The target was nodulation protein S (NodS) from Streptomyces, possibly a single domain of it, and the binder was a 64-residue minibinder. All structures and binding outcomes here were computed predictions, and none was measured experimentally.

Target sequence: MYRDVPDPWHLAERWYERRKYDLTMASLPRDRYRRAFEPACSVGELTVRLAERCDRVVACDRVESAVATARRRTSILPHVDVCHLTVPGQWPLGSFDLVVLSELLYYFDAPTLQRLLGHAVGALEPGGTLVTVHWNHPVPDHRGTGSTLARSSVPCRG

Starting binder sequence: RRVIMLFLDPDGDDVEMYDVSSAADVKDIKVKEEDGKLIIIITDSKDKKYIFVFNPDGTVEFLN

Predicted complex (target, then binder):
């Protein structure tokens, strides 16, 4: 049985994402955190990296299949919890000394983004850090057309 | 409270990091929309403002 070799476009995309995650981790001002929150964790690639430097990680995504994949990826990491939650309408309980918003902000309209950032700062304990990571390149899609902004009606219990 | 904004150029040459609260805590974050742009205004505890503009095409500008 032979594995497929990735095409060049896939290799370039993997390099960008790996570099993004490495730079995100390098930007963190402490070597270790008590409890991190990563909403919109997708398939858990950053989540696994956060787990190396955090006593606890809470990750979430609105997409059930992404959550399932992230749970499998983190299955051997007992200090990682991956939840099916849609921010900002649903928010985990407790406080964090790290919140990471990676490539997320441009999916929200202004009132919703205001609520997201308010929750993120409000969930930080004193001395806590909010990190945001942004693609700085023209994209064909528009933030205002995304349907994810309307998915806040179901409360979540963590 | 500390806010770090990391901006990545997909061509790989430019990485910009803004440590908004390195000298002072974040007091407030406001978001408004003007002309299809999202504008994030961060105010630190010394009342200095940091303004980030997210353009409709996905590009980001720092004005301060």

The site comprised the target strand from Thr129 to Trp135, the loop after it, and two flanking helical surfaces, one bearing Arg19, Lys20, Leu23 and Ser27 and the other Ala110, Leu113, Gln114, Leu117 and Val121. The binder's first strand paired with the target strand through backbone hydrogen bonds. Each trial made several replacements in the reference, the best design up to that point, which was initially the starting binder.

Trial 1 changed Met5 to Gln, Ile29 to Asp and Glu33 to Arg, and predicted binding was much weaker. The variant could not be placed reliably on the target, so its contacts were unknown. Binder Ile29 had rested against target Leu117 and Val121, whereas Met5 and Glu33 had only grazed the surface. A carboxylate beside those nonpolar residues was a plausible cause, though it was not tested alone.

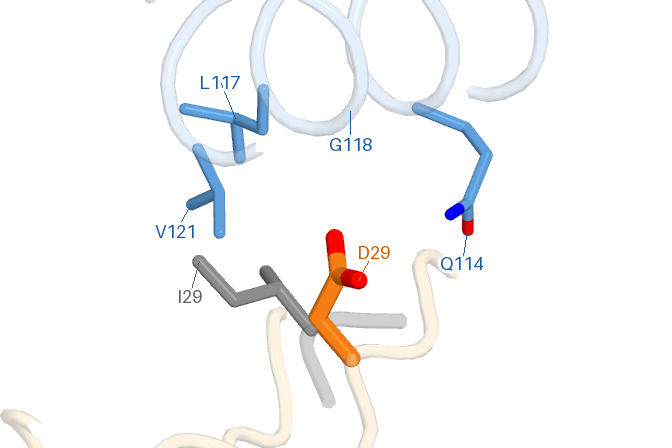
Ile29 to Asp, laid onto the earlier design's pose near target Gln114, Leu117 and Val121, with the old side chain gray, the new one orange and target residues blue. The close-ups each come from a single predicted structure, whose polar contacts are dashed; a bond that most other predictions lack is treated as absent in the text.

In trial 2, Arg1 to Thr and Val31 to Arg were predicted to diminish binding sharply. Thr1 gave up the hydrogen bonds from Arg1 to the backbone of target Val121 and Leu124. Arg31 still met target Ala110 and Leu113 but lost the packing and backbone hydrogen bond that valine had made with Gln114. Binder Ile29, Leu38 and Ile40 also lost contacts with this helix, suggesting that a long, charged side chain had unsettled a nonpolar cluster.

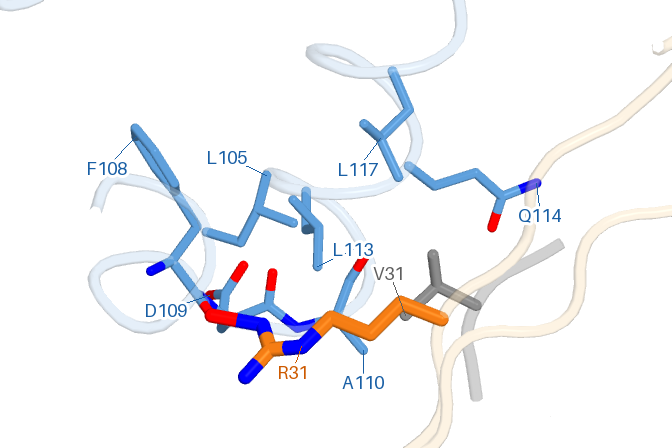
Val31 to Arg beside target Ala110, Leu113 and Gln114.

Trial 3 combined Leu8 to Met, Pro10 to Asp, Glu33 to Arg and Asn55 to Asp, leaving predicted binding essentially unchanged. Met8 retained the strand pairing and the contacts with target Lys20 and Leu23, though not Val133. Asp10 left target Trp135 but formed a backbone hydrogen bond with Asn136. Arg33 stayed peripheral, making it an unlikely explanation for trial 1, and residue 55 had no persistent contact.

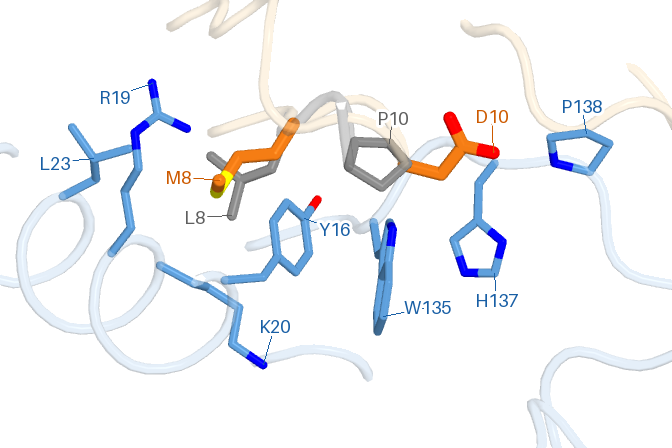
Leu8 to Met and Pro10 to Asp, with target Lys20, Leu23, Trp135 and His137.

Pro10 to Lys and Pro56 to Leu, in trial 4, made little difference to predicted binding. Lys10 kept target Trp135 and exchanged His137 for Tyr16, perhaps because the methylenes of lysine, like the proline ring, can lie against aromatic groups. Residue 56 made no steady contact in either form.

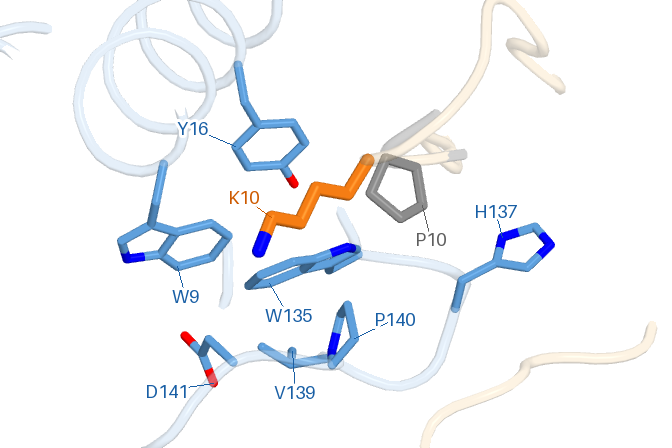
Pro10 to Lys near target Tyr16, Trp135 and His137.

Trial 5 introduced Met5 to Leu, Leu8 to Ile, Lys30 to Glu and Ile40 to Leu, with no clear change in predicted binding. Ile8 preserved the strand pairing and traded target Val133 for Tyr16. Leu40 only brushed target Leu117, where isoleucine had engaged both Leu113 and Leu117. Residues 5 and 30 remained marginal, so even the charge reversal at 30 appeared tolerable.

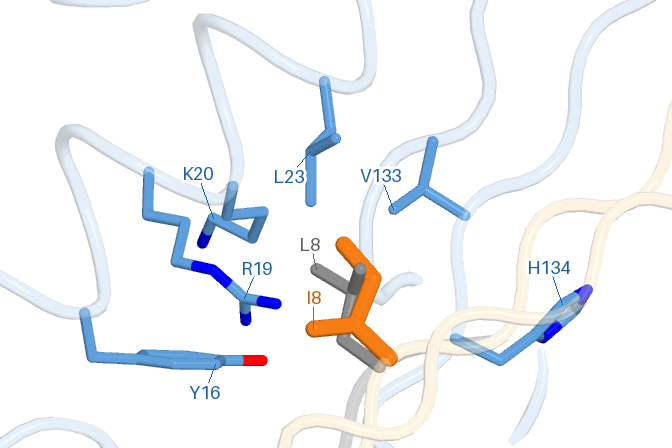
Leu8 to Ile among target Tyr16, Lys20, Leu23 and Val133.

With Leu6 to Lys, Asn55 to Gln and Pro56 to Ala in trial 6, predicted binding stayed about level. Lys6 lay against target Ser27 instead of Leu23 and Val133, while its backbone remained paired with Thr132 and His134. That pairing may have mattered more than the side chain's nonpolar contacts. Residues 55 and 56 had little or no contact. The starting binder was still the reference.

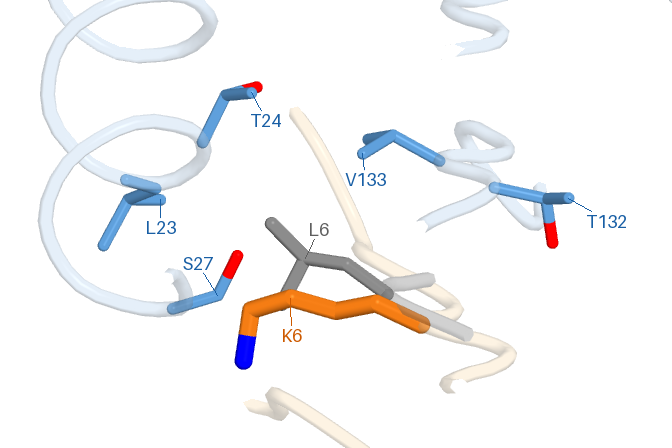
Leu6 to Lys near target Leu23, Ser27 and Val133.

Trial 7 changed Leu6 to Ile, Asp47 to Asn and Asn55 to Lys, and predicted binding was stronger. Ile6 kept the strand pairing and target Val133 but no longer reached Leu23. Residues 47 and 55 made no persistent contact, although binder Gly58 gained a backbone hydrogen bond with target His137. The preference of β-branched isoleucine for strands may have helped, but no replacement could be credited individually. All three were carried forward in the new reference.

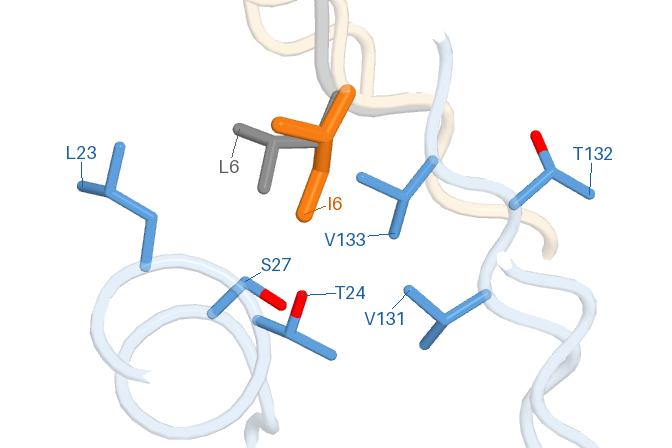
Leu6 to Ile beside target Leu23, Thr132 and Val133.

In trial 8, Arg1 to Pro and Ser21 to Gly were predicted to boost binding. Pro1 merely skimmed target Val121 and Leu124, losing the arginine's hydrogen bonds, and Gly21 lay in a loop without steady target contact. Binder Ile4 gained a contact with target Ser27, but the contacts did not readily explain the improvement. Arg1 was apparently dispensable, which pointed to Arg31 as the likelier problem in trial 2. This variant became the reference.

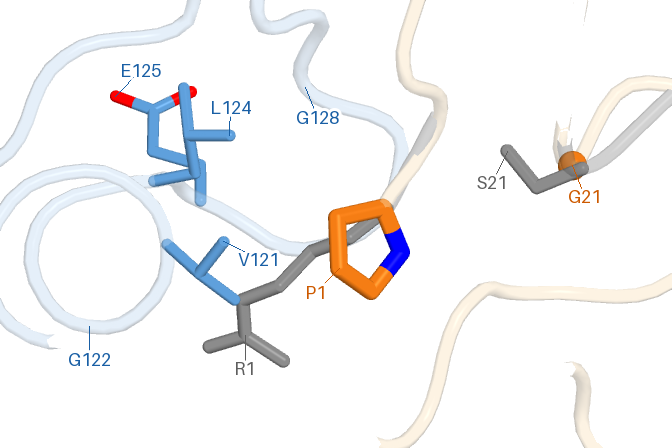
Arg1 to Pro and Ser21 to Gly, with target Val121, Leu124 and Gly128.

Trial 9 comprised Phe7 to Ile, Lys30 to Arg and Asp57 to Glu, and predicted binding was comparable to that of the reference. Ile7 held target Asn136 but lost the phenylalanine's contact with His134, and residue 30 remained marginal. The longer Glu57 reached target Pro138 and kept the backbone hydrogen bond that Asp57 by then made with Val139. Small gains and losses may have cancelled.

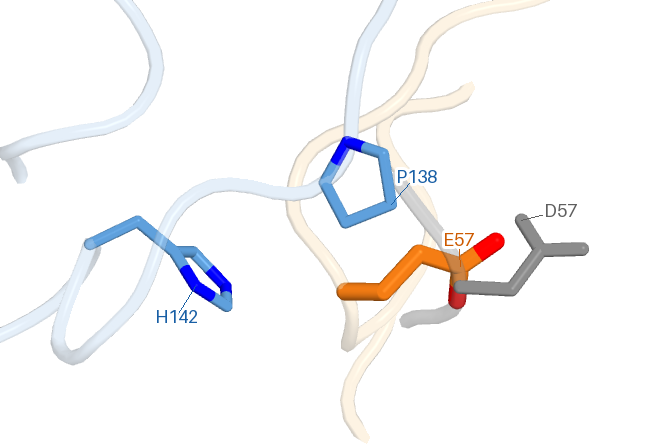
Asp57 to Glu near target Pro138 and His142.

Asp9 to Ala, Val31 to Ile and Gly58 to Gln, in trial 10, had no appreciable effect on predicted binding. Ala9 could not form the aspartate's hydrogen bond to target His137. Ile31 preserved all the valine's contacts and added target Leu117, consistent with this position suiting a branched nonpolar residue, although binder Ile29 lost Leu117. Gln58 kept its backbone bond to target His137 and also met Val139.

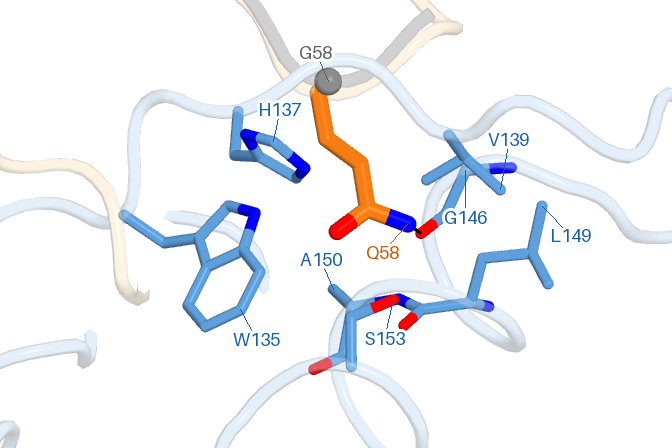
Gly58 to Gln beside target His137 and Val139.

Trial 11 changed Gly12 to Asp, Ser45 to Thr and Lys46 to Asn, and predicted binding held steady. Residue 12 still bonded to target Arg19 through its backbone, and the added carboxylate formed no salt bridge. The other two replacements lay in a loop with no lasting target contact.

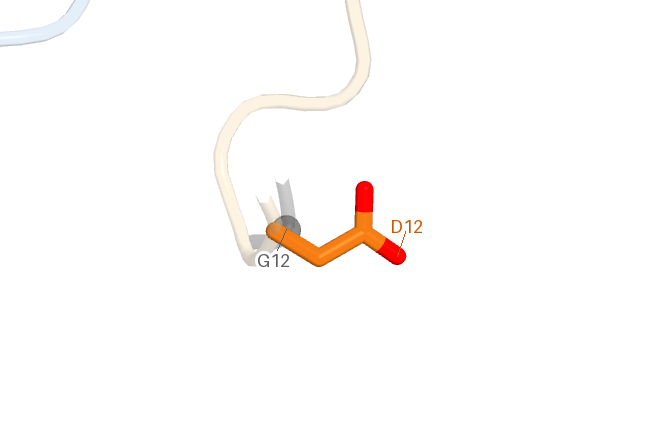
Gly12 to Asp, with no target residue close enough to be drawn.

In trial 12, Ile4 to Phe, Ile6 to His, Leu8 to Ser and Pro10 to Tyr made predicted binding far weaker. The backbone pairing survived, but Phe4 exchanged target Ser27 for Val131, and the small, polar Ser8 met Trp135 in place of Tyr16, Lys20 and Leu23. His6 retained target Val133, while Tyr10 lost Trp135. Altering the whole aliphatic face of the strand may have spoiled its fit, so pairing alone seemed insufficient.

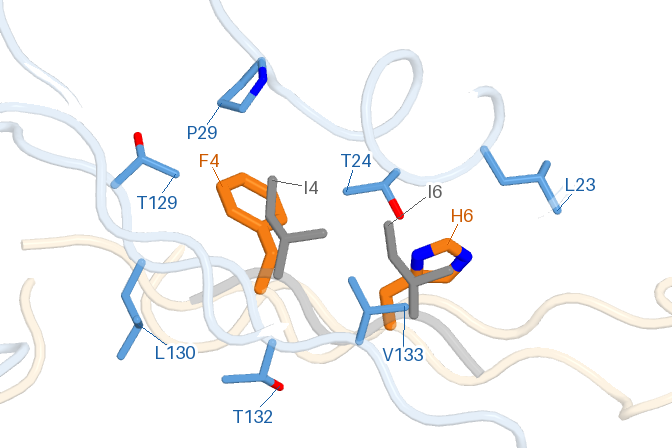
Ile4 to Phe and Ile6 to His, with target Leu23, Pro29, Thr129 and Val133.

Trial 13 brought Leu8 to Pro, Glu16 to Lys and Tyr50 to Phe, with predicted binding about the same. Proline lacks an amide hydrogen, and Pro8 lost the backbone bond to target His134 while keeping that to Asn136. It also left target Tyr16, Lys20 and Leu23 for Val133, so loss of those helix contacts was unlikely to explain trial 12 by itself. Binder residues 16 and 50 had little or no contact.

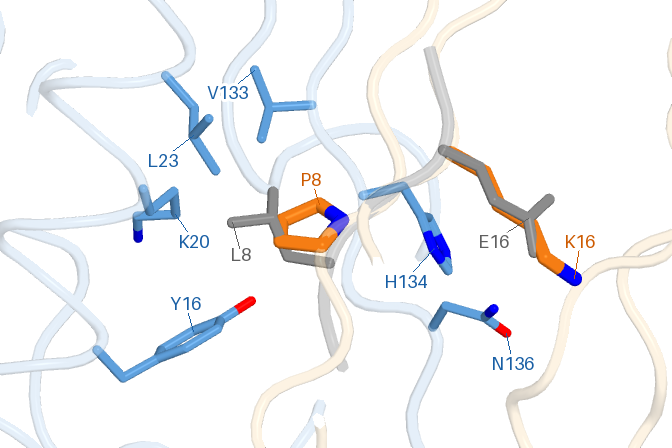
Leu8 to Pro and Glu16 to Lys, with target Val133, His134 and Asn136.

Lys30 to Asn and Asp57 to Asn, in trial 14, scarcely altered predicted binding. Residue 30 still only grazed target Gln114, and Asn57 retained the backbone bond to Val139, which evidently did not need a charged side chain.

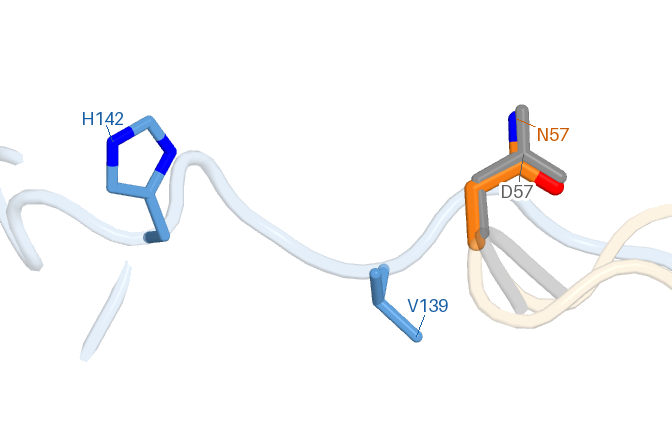
Asp57 to Asn near target Val139 and His142.

Trial 15 combined Arg2 to Val, Ile4 to Phe, Val31 to Glu and Asp57 to Glu, and was predicted to diminish binding greatly. Val2 lost its backbone pairing with target Gly128, and Phe4 lost its pairing with Leu130 along with contacts to Pro29 and Thr129. Glu31 abandoned target Ala110 and Leu113 and lost the backbone bond to Gln114, while Glu57 lost its bond to Val139. Since Glu57 had been tolerated in trial 9, suspicion fell mainly on the bulky ring at 4 and the charge at 31, though neither was isolated.

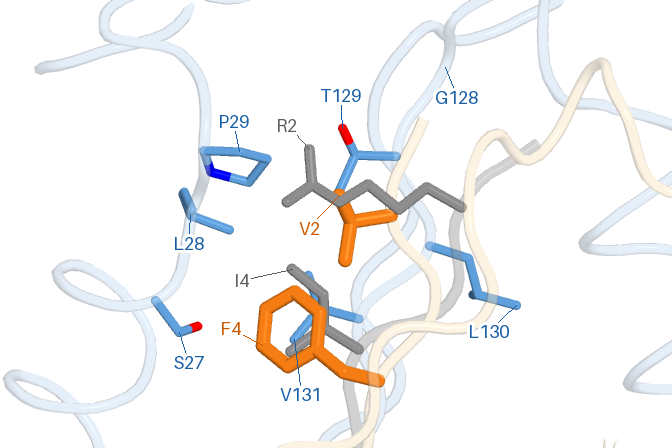
Ile4 to Phe and Arg2 to Val, with target Pro29, Gly128, Thr129 and Leu130.

After Val3 to Trp, Ile4 to Gln and Ile29 to Tyr in trial 16, predicted binding was weaker. Each formed new hydrogen bonds: Trp3 to target Thr132, Gln4 to the backbone of Ser27, and Tyr29 to the backbone of Gln114 and Gly118. However, Gln4 lost target Pro29, and binder Met5, Leu8 and Ile40 lost His134, Leu23 and Leu113, respectively. The larger or more polar side chains may have disturbed packing more than their hydrogen bonds could repay. The trial 8 design remained the reference.

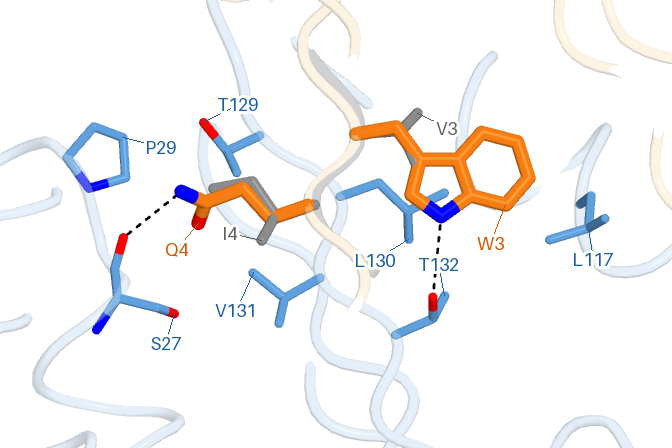
Ile4 to Gln and Val3 to Trp, with target Ser27, Pro29, Leu117 and Thr132.

Trial 17 changed Asp11 to Glu, Asp13 to Gly, Ser22 to Ala and Asp25 to Pro, giving stronger predicted binding. Glu11 stayed against target His137 without the aspartate's hydrogen bond. Gly13 kept its backbone bond to target Arg19, whereas binder Gly12 lost its own, and loop residues 22 and 25 had no steady contact. The contacts did not account for the gain, which might have reflected loop conformation or reduced negative charge. All four replacements were kept.

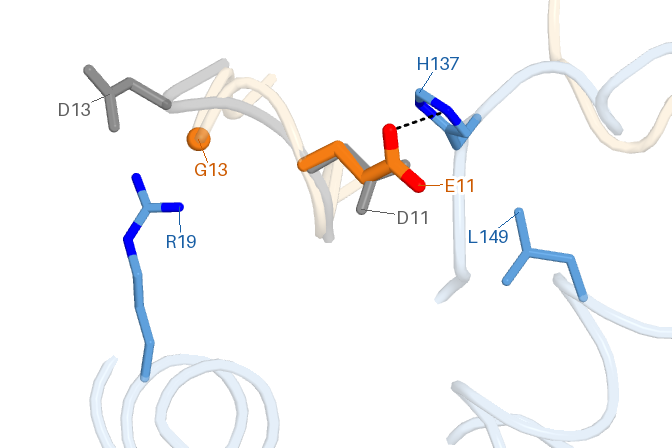
Asp11 to Glu and Asp13 to Gly, with target Arg19 and His137.

The trial 17 design, incorporating the replacements from trials 7 and 8, was the best overall. Its interface was modelled with confidence, and its predicted binding was much stronger than that of the starting binder.

Final binder sequence: PRVIMIFLDPEGGDVEMYDVGAAAPVKDIKVKEEDGKLIIIITDSKNKKYIFVFKPDGTVEFLN

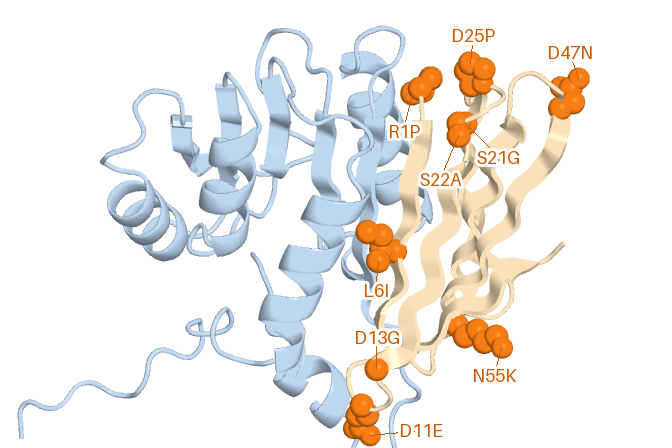
The whole final complex, with the target pale blue, the binder pale orange and side chains that differ from the start as orange spheres.

The predictions favored a binder strand paired through residues 2, 4, 6 and 8 with the target backbone from Gly128 to Asn136, with binder residues 57, 58 and 60 adding backbone bonds to the target's Asn136 to Val139 loop. They favored compact aliphatic side chains against target Pro29 and Thr129, supplied by Ile4, and against Ala110, Leu113 and Leu117, supplied by Val31, Leu38 and Ile40, with isoleucine also acceptable at 31. Ile6 and Leu8 featured in the best design, but these positions were more permissive, as were 10, 30 and 57. The choices to avoid, each seen only alongside other replacements, were a charge at 31, Phe or Gln at 4, Asp or Tyr at 29, and possibly Trp at 3. Additional side-chain hydrogen bonds did not reliably improve predicted binding, whereas every improving trial preserved the strand pairing and included changes outside the interface.